Scientist: The target is a Fic family protein from Gammaproteobacteria, possibly just one domain of it.

Target sequence: VLDGKRVLGLPREIQEVRNAFSAYEVMPEWQPSLRDDLLAAHALLMHGLIDDAGSYRRGGVGIYRGERLLHMAPPANRVPQLMDDLLAWLSRCELHPLIASCVFHFEFEFIHPFAGGNRRMGRLWQTLI

Starting minibinder: NAADNYDFVGDNAAFRSAVSSLEALQKKLKRGEASDDDKREMDRLIISIILRTIIFLNVIGNN

In silico complex, binder last:
């Protein structure tokens, strides 16, 4: 049975859109340098789409183009510290917001902290900053 | 192809160095100590940071 078995009961693409609208509505309440807000945003954005919404990944992740490995993200055990360092940098950063958001987006995607939804999270956070 | 020429580990280190250099020059500018050469270097660093970001995000297939 496709319908009625899921908490949300929606096709994946519709769930993605609803999640994005929910995140957009809450976005003014988030502080971009707060870890708990980052995790809450991921939980909202990925609700019903992955098991680990709102939590950093526990396994390794590679980024591919076709069969070619382009980037092997840092080991999962490094992710909490790497993210805390990045957020601390953001909190003290005095660069123009456009530049700060670019730097954050680059480093966020380099770390690739979640099992899924990193690209959506990166775009969302760049907008917030 | 641009992905074949990309050293992601080396690019992250170069990226962080460019950001640190820009932050140092901005502090110098705030103290009133930035030369015209310093200001030109700030512009170069800003462009480099933006381009590296665009290239990297494109390479990883940003959805």
């Amino acid at each position: 049975v496709l319908d009625g078995k899921r908490v949300l009961g929606l096709p994946r693409e519709i769930q993605e859109v609803r999640n994005a609208f929910s995140a957009y509505e809450v976005m003014p309440e988030w502080q971009p340098s707060l870890r708990d807000d980052l995790l809450a945003a991921h939980a909202l954005l990925m609700h019903g789409l992955i098991d680990d919404a709102g939590s950093y990944r526990r396994g390794g992740v590679g980024i591919y183009r076709g069969e070619r490995l382009l980037h092997m993200a840092p080991p999962a055990n490094r992710v909490p510290q790497l993210m805390d360092d990045l957020l601390a940098w953001l909190s003290r950063c005095e660069l123009h917001p456009l530049i700060a958001s670019c730097v954050f987006h680059f480093e966020f995607e380099f770390i690739h902290p979640f099992a899924g939804g990193n690209r959506r999270m990166g775009r969302l956070w760049q907008t917030l900053i | 192809n641009a992905a074949d020429n990309y050293d992601f580990v080396g690019d992250n280190a170069a990226f962080r160095s460019a950001v640190s250099s820009l932050e140092a020059l901005q502090k110098k500018l705030k103290r009133g100590e930035a030369s015209d050469d310093d200001k030109r270097e700030m512009d170069r660093l800003i462009i480099s940071i933006i381009l590296r970001t665009i290239i990297f995000l494109n390479v990883i297939g940003n959805n």

Colleague: All structures and binding effects here are model predictions, and experiments might show something different.

Scientist: What happens with F8P and N12Q in the binder's first helix?

Colleague: The pair ranks about level with the starting design, which remains the baseline. Binder Phe8 has no steady partner, whereas Pro8 meets target His71. The longer Gln12 keeps Asn12's hydrogen bond to target Glu107 and its contact with Phe110, and also reaches Phe106. These extra contacts bring no net benefit.

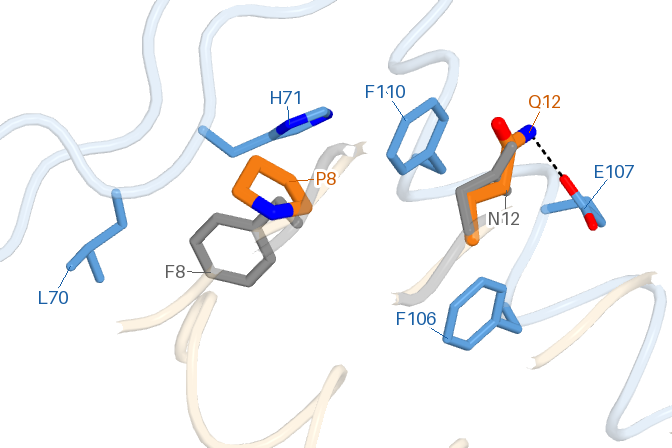
F8P and N12Q near target His71, Phe106, Glu107 and Phe110, with old side chains gray, new ones orange and target residues blue. Each close-up shows one of several predicted models, with close polar atoms joined by dashes; the text goes by what most predictions agree on, which may be fewer bonds.

Scientist: And F56I, in the second helix?

Colleague: That is computed to be unfavorable. Binder Phe56 lies against target His71, Phe106, Glu109 and Phe110, while Ile56 reaches only Phe106. A broad aromatic ring probably spans this surface in a way that a shorter, branched side chain cannot.

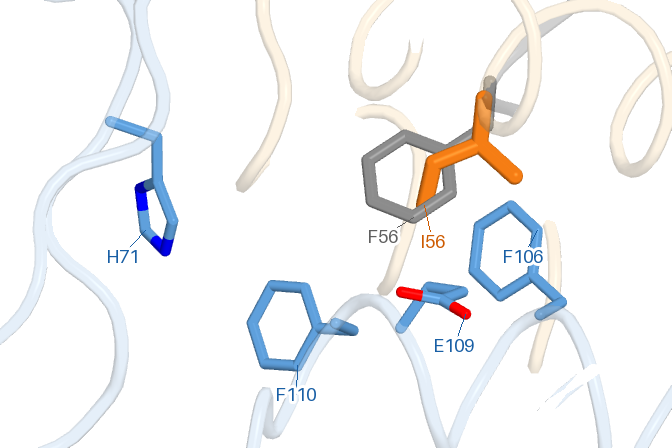
F56I with target His71, Phe106, Glu109 and Phe110.

Scientist: What about I49Q with R52F?

Colleague: The design ranks far lower, and no reliable bound arrangement emerges. Binder Ile49 and Arg52 only graze target Val103 and Phe106, respectively, so their contacts do not explain such a large drop.

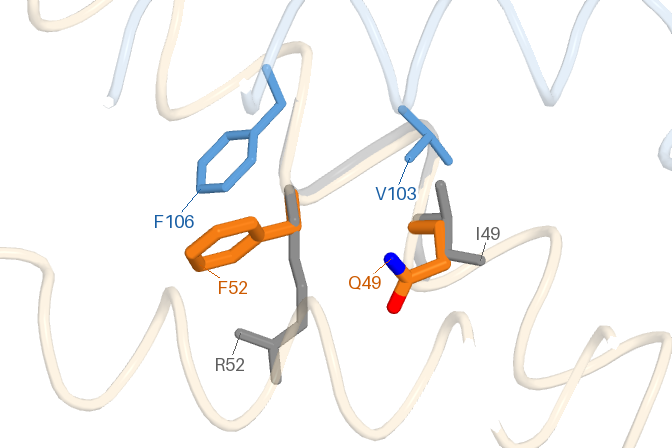
I49Q and R52F beside target Val103 and Phe106.

Scientist: How does F8L with F15A fare?

Colleague: It is expected to be a weaker binder. Leu8 picks up target Leu70, but where binder Phe15 covers target Val103, Phe106 and Glu107, Ala15 touches only Phe106. Trimming a ring to a methyl group may leave this patch underfilled, though either substitution could contribute.

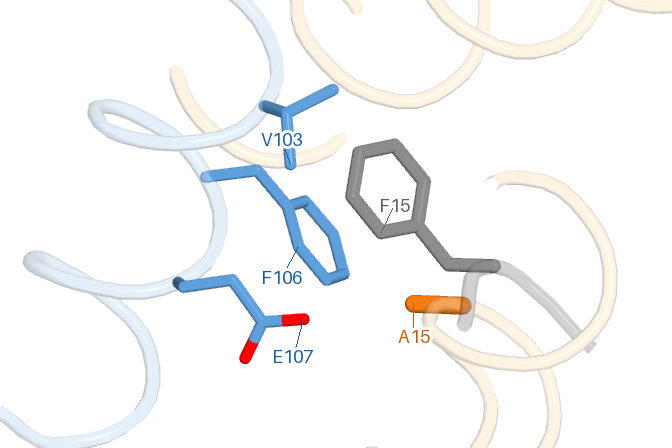
F15A with target Val103, Phe106 and Glu107.

Scientist: What does N12Q do alongside I46K?

Colleague: This pair ranks higher and becomes the baseline. Binder Gln12 again adds target Phe106 while holding Glu107 and Phe110. Lys46 rests against target Ile99 as Ile46 does, plausibly through the hydrocarbon part of its side chain, and binder Ile49 now joins it. Since N12Q with F8P changes little, I46K may matter, but neither substitution appears alone.

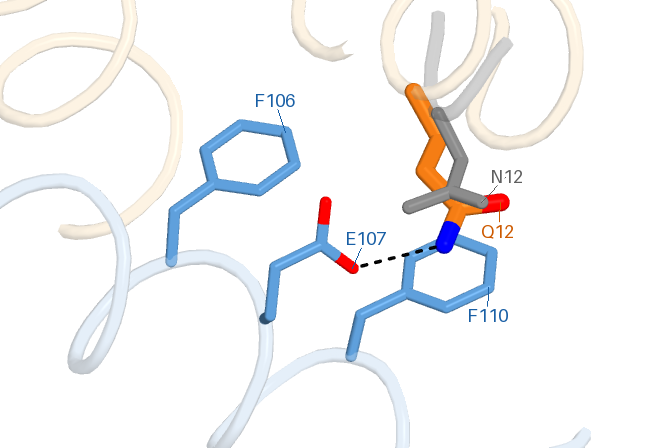
N12Q with target Phe106, Glu107 and Phe110.

Scientist: From that baseline, what about Q12A and I49L?

Colleague: They are computed to be unfavorable. Binder Ala12 still touches target Phe106 and Phe110, but has no amide to hydrogen-bond with Glu107. Leu49, branched differently from Ile49, only skims target Ile99 and Val103. Either loss could account for the decline.

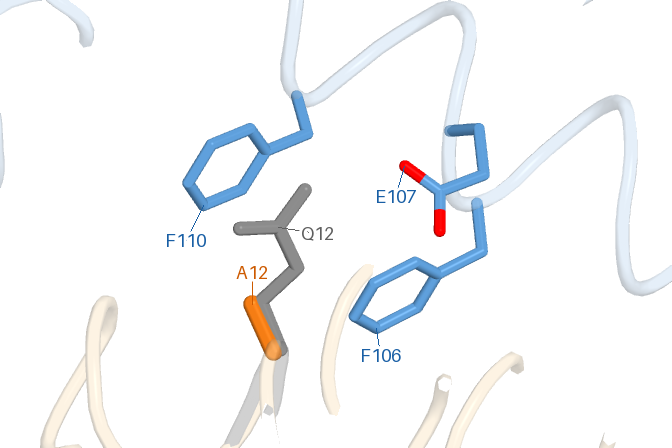
Q12A with target Phe106, Glu107 and Phe110.

Scientist: And R16Y together with L57P?

Colleague: The result ranks far lower, with no trustworthy placement on the target. In the baseline, binder Arg16 forms a salt bridge with target Glu107, and binder Leu57 lies against target His105 and Glu109. Tyrosine lacks the positive charge, and proline lacks the backbone NH that a helix uses, so both are plausible causes.

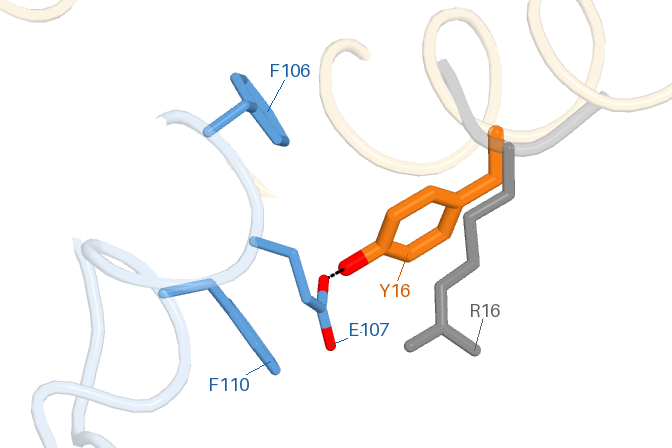
R16Y with target Phe106, Glu107 and Phe110.

Scientist: What comes of F15I with F56H?

Colleague: A much weaker binder is expected. Binder position 15 loses target Val103, and position 56 loses target Glu109 and Phe110, leaving both with only Phe106. Histidine is smaller and more polar than phenylalanine, so the drop fits a need for broad nonpolar coverage at 56, although Ile15 may share the blame.

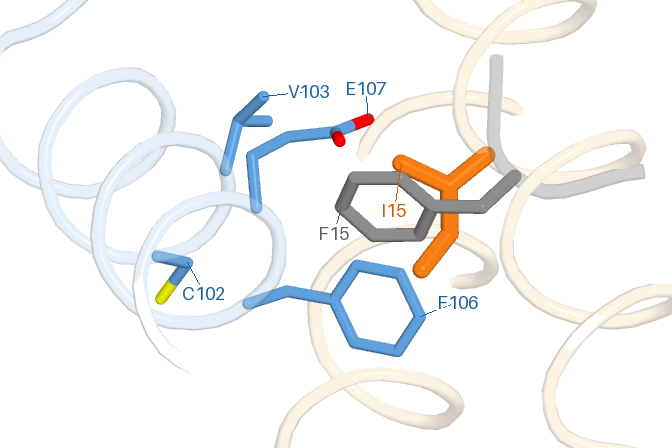
F15I with target Cys102, Val103, Phe106 and Glu107.

Scientist: What about F15W by itself?

Colleague: It is computed to be strongly unfavorable. Binder Trp15 keeps target Val103 and Phe106 and adds Glu107. However, binder Gln12 loses target Phe106, and binder Arg16 lies less closely against Glu107. The bulkier ring may crowd its neighbors out of position.

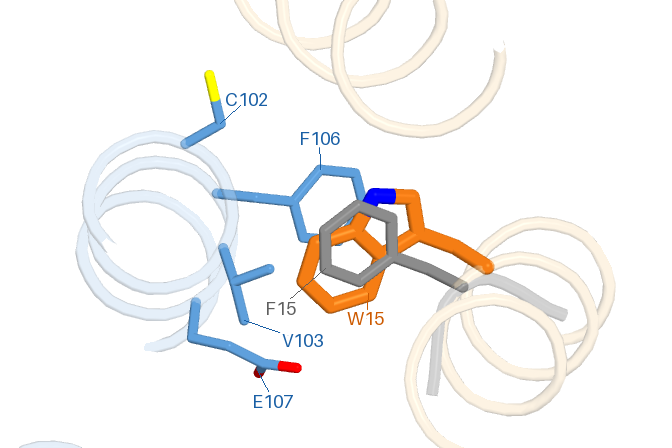
F15W with target Cys102, Val103, Phe106 and Glu107.

Scientist: How about A3Q and R52P?

Colleague: Together they rank far lower. In the binder's opening loop, position 3 trades faint contacts with target Arg65 and Leu70 for a faint one with Arg68. Pro52, like Arg52, just brushes target Phe106. Proline may distort the second helix, which could explain why binder Phe8 and Gln12 also lose contact with target Phe110 and Phe106, respectively.

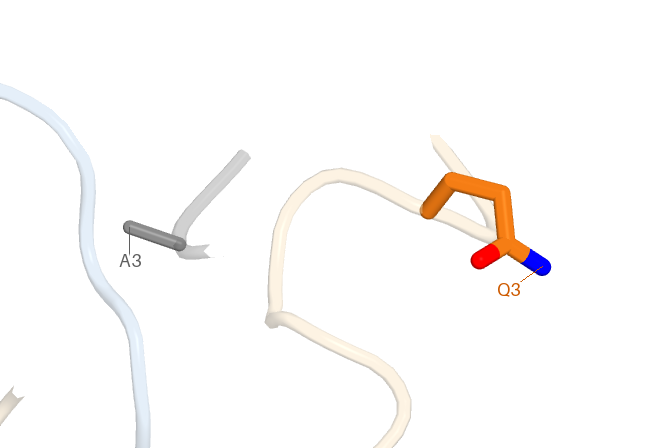
A3Q, with the old binder laid onto the new pose and no target residue near enough to draw.

Scientist: What do Q12T and E23Y do?

Colleague: They are expected to weaken binding. The shorter binder Thr12 keeps target Phe106 but loses Phe110 and the hydrogen bond to Glu107. Binder Tyr23 lies against target Cys93 and Leu95, giving up Glu23's hydrogen bond to Trp89. The added nonpolar contact apparently does not make up for these losses.

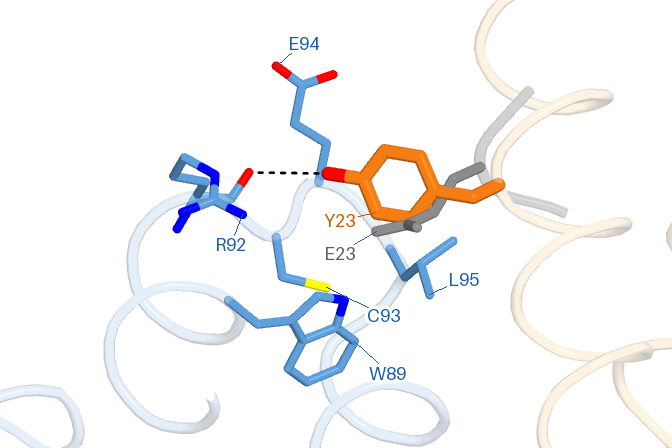
E23Y with target Trp89, Cys93 and Leu95.

Scientist: And F15L with N63Q?

Colleague: That pair is computed to be favorable and becomes the baseline. Binder Leu15 keeps target Phe106 but lets go of Val103. At the binder's tip, Asn63 only grazes target Arg123, whereas Gln63 settles against target Ile63, Tyr64 and His112 and hydrogen-bonds to the Tyr64 backbone. The backbone of binder Leu57 also gains a hydrogen bond to target Arg119. Glutamine's extra reach may help anchor this end, though the step cannot separate the substitutions.

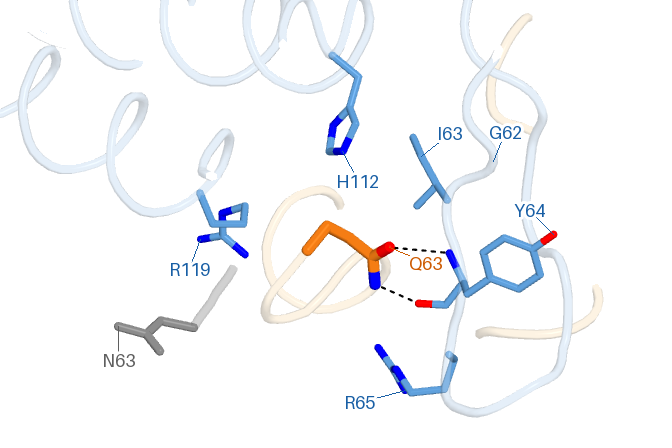
N63Q near target Ile63, Tyr64, His112 and Arg119, with the old binder laid onto the new pose.

Scientist: What happens with Q12F and E23N?

Colleague: The design ranks far below the baseline. Binder Phe12 touches target Phe106, Glu107 and Phe110, but cannot supply Gln12's hydrogen bond. Binder Asn23, shorter than glutamate and uncharged, loses the bond to target Trp89 and scarcely reaches Leu95. As in the Q12T and E23Y step, the same polar links disappear together, so their separate worth stays unclear.

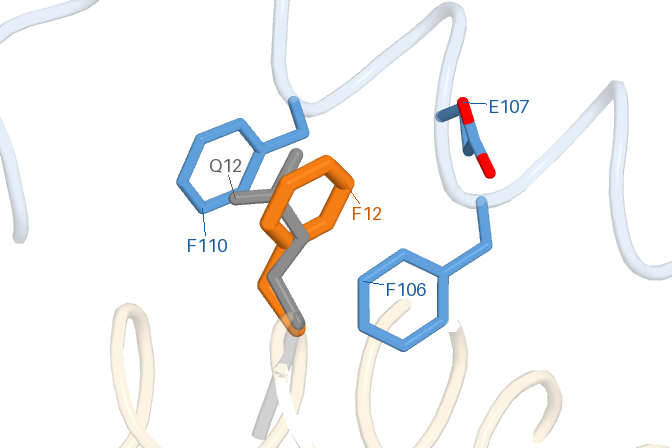
Q12F with target Phe106, Glu107 and Phe110.

Scientist: What about Y6W and R16H?

Colleague: They are expected to give a much weaker binder. Tyr6, in the binder's opening loop, brushes target Phe106, while Trp6 finds no lasting partner. Binder His16 hydrogen-bonds to target Glu107 in place of Arg16's salt bridge. Histidine is shorter and mostly neutral, so lost charge pairing is a likely contributor. Binder Leu57 also loses its backbone bond to target Arg119.

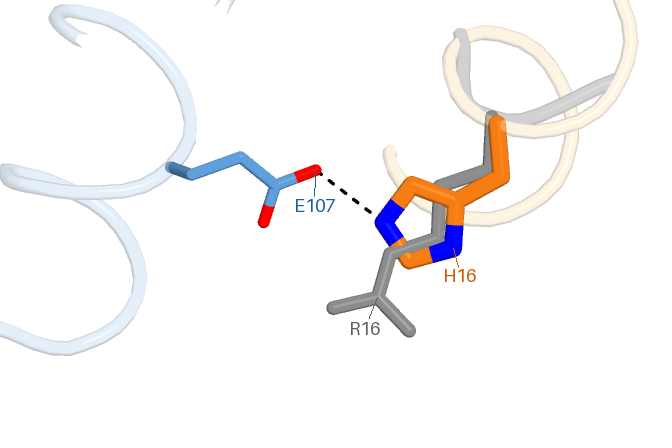
R16H with target Glu107.

Scientist: And D11Q alone?

Colleague: It ranks higher, so it joins the baseline. Binder Asp11 and Gln11 both make only glancing contact with target Phe106. Elsewhere, binder Leu57 moves closer to target Arg119, and binder Gln63 loses some contact with target Tyr64. The contacts offer no clear explanation. Removing a negative charge near the target's glutamates could help, as could glutamine's greater preference for helices.

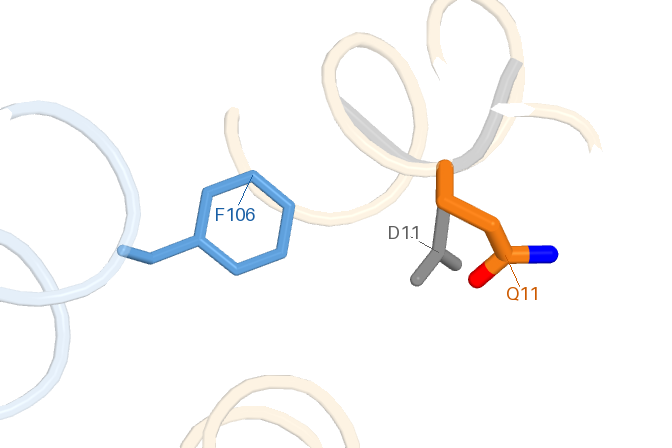
D11Q with target Phe106.

Scientist: What does L15F do in this setting?

Colleague: It ranks about the same, and the baseline keeps Leu15. Binder Phe15 regains target Val103 alongside Phe106, while binder Gln26 loses its hydrogen bond to the backbone of target Glu94. Either residue seems to suit position 15, which suggests that the earlier gain from F15L with N63Q owes more to Gln63.

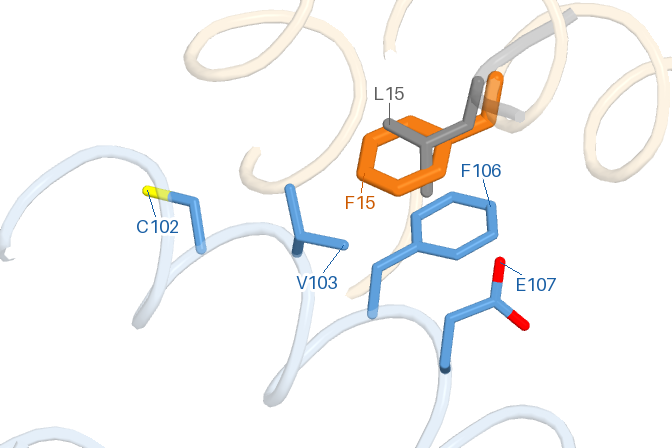
L15F with target Cys102, Val103, Phe106 and Glu107.

Scientist: How do R52Y and L57Y fare?

Colleague: They are computed to be strongly unfavorable. Binder Tyr52 only skims target Phe106, as Arg52 does. Binder Leu57 touches target His105, Glu109 and Arg119, with its backbone bonded to Arg119, but Tyr57 keeps only His105. Binder Thr53 also loses a hydrogen bond to the backbone of target Cys102. The large ring at 57 may fit poorly, though Tyr52 could contribute.

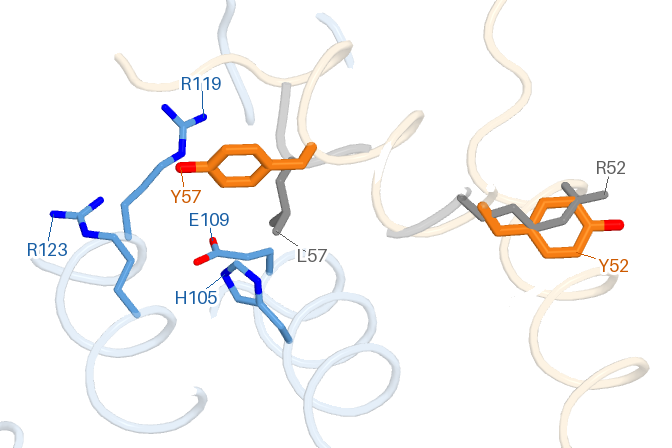
R52Y and L57Y with target His105, Glu109, Arg119 and Arg123.

Scientist: And L15M with L57Q?

Colleague: This design ranks lower. Binder Met15 touches target Phe106 just as Leu15 does. Binder Gln57 retains target His105 but loses Glu109 and Arg119, including the backbone hydrogen bond. Leucine's compact, nonpolar shape probably sits better against the hydrocarbon parts of these side chains, although Met15's effect is not isolated.

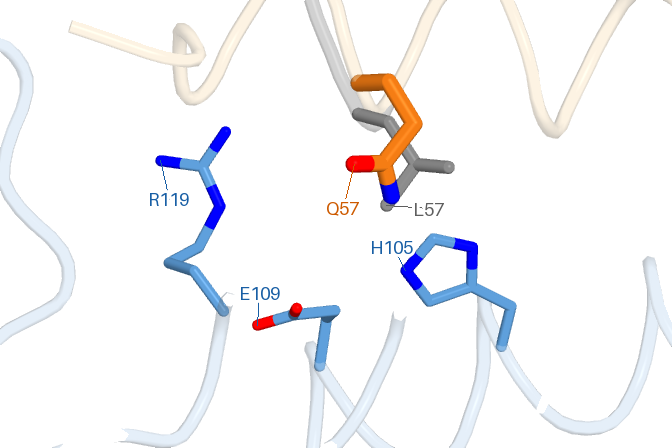
L57Q with target His105, Glu109 and Arg119.

Scientist: Which design is best overall?

Colleague: The one carrying D11Q, N12Q, F15L, I46K and N63Q. It ranks far above the start, and its interface is predicted with confidence.

Final sequence: NAADNYDFVGQQAALRSAVSSLEALQKKLKRGEASDDDKREMDRLKISIILRTIIFLNVIGNQ

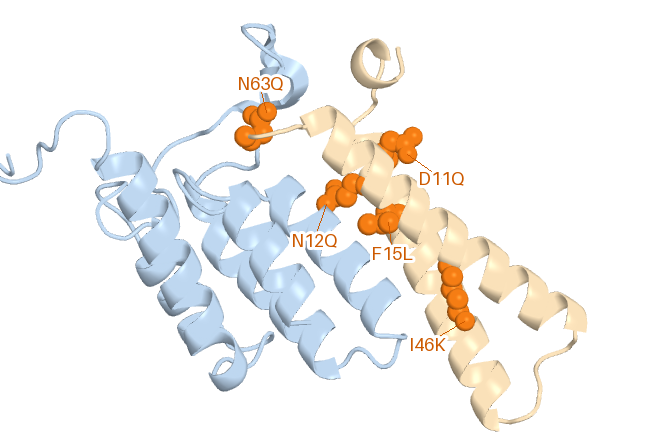
The final complex, with the target pale blue, the binder pale orange and side chains that differ from the start as orange spheres.

Scientist: So what does this target want from a binder?

Colleague: The predictions favor well-fitted nonpolar side chains along the target's helical surface from Ile99 to Phe110. That means phenylalanine at binder position 56, leucine or phenylalanine at 15, and leucine at 57, against target His105, Glu109 and Arg119. Binder Lys46, Ile49 and Ile50 cover target Ile99.

They also favor polar partners around that core: binder Gln12 and Arg16 for target Glu107, binder Glu23 for target Trp89, and binder Gln63 for the backbone of target Tyr64. Most of this evidence comes from paired substitutions, while the preference for glutamine over aspartate at binder position 11 stands alone. Binder Lys30's salt bridge to target Glu94 and binder Gly61's backbone bond to target Arg119 also appear in the final design, but neither position is varied.

The predictions argue most directly against tryptophan at binder position 15 and isoleucine at 56. With less certainty, they discourage proline in the second helix, replacing Arg52 or Leu57, and giving up the polar links to target Glu107 and Trp89, even in exchange for more nonpolar contact.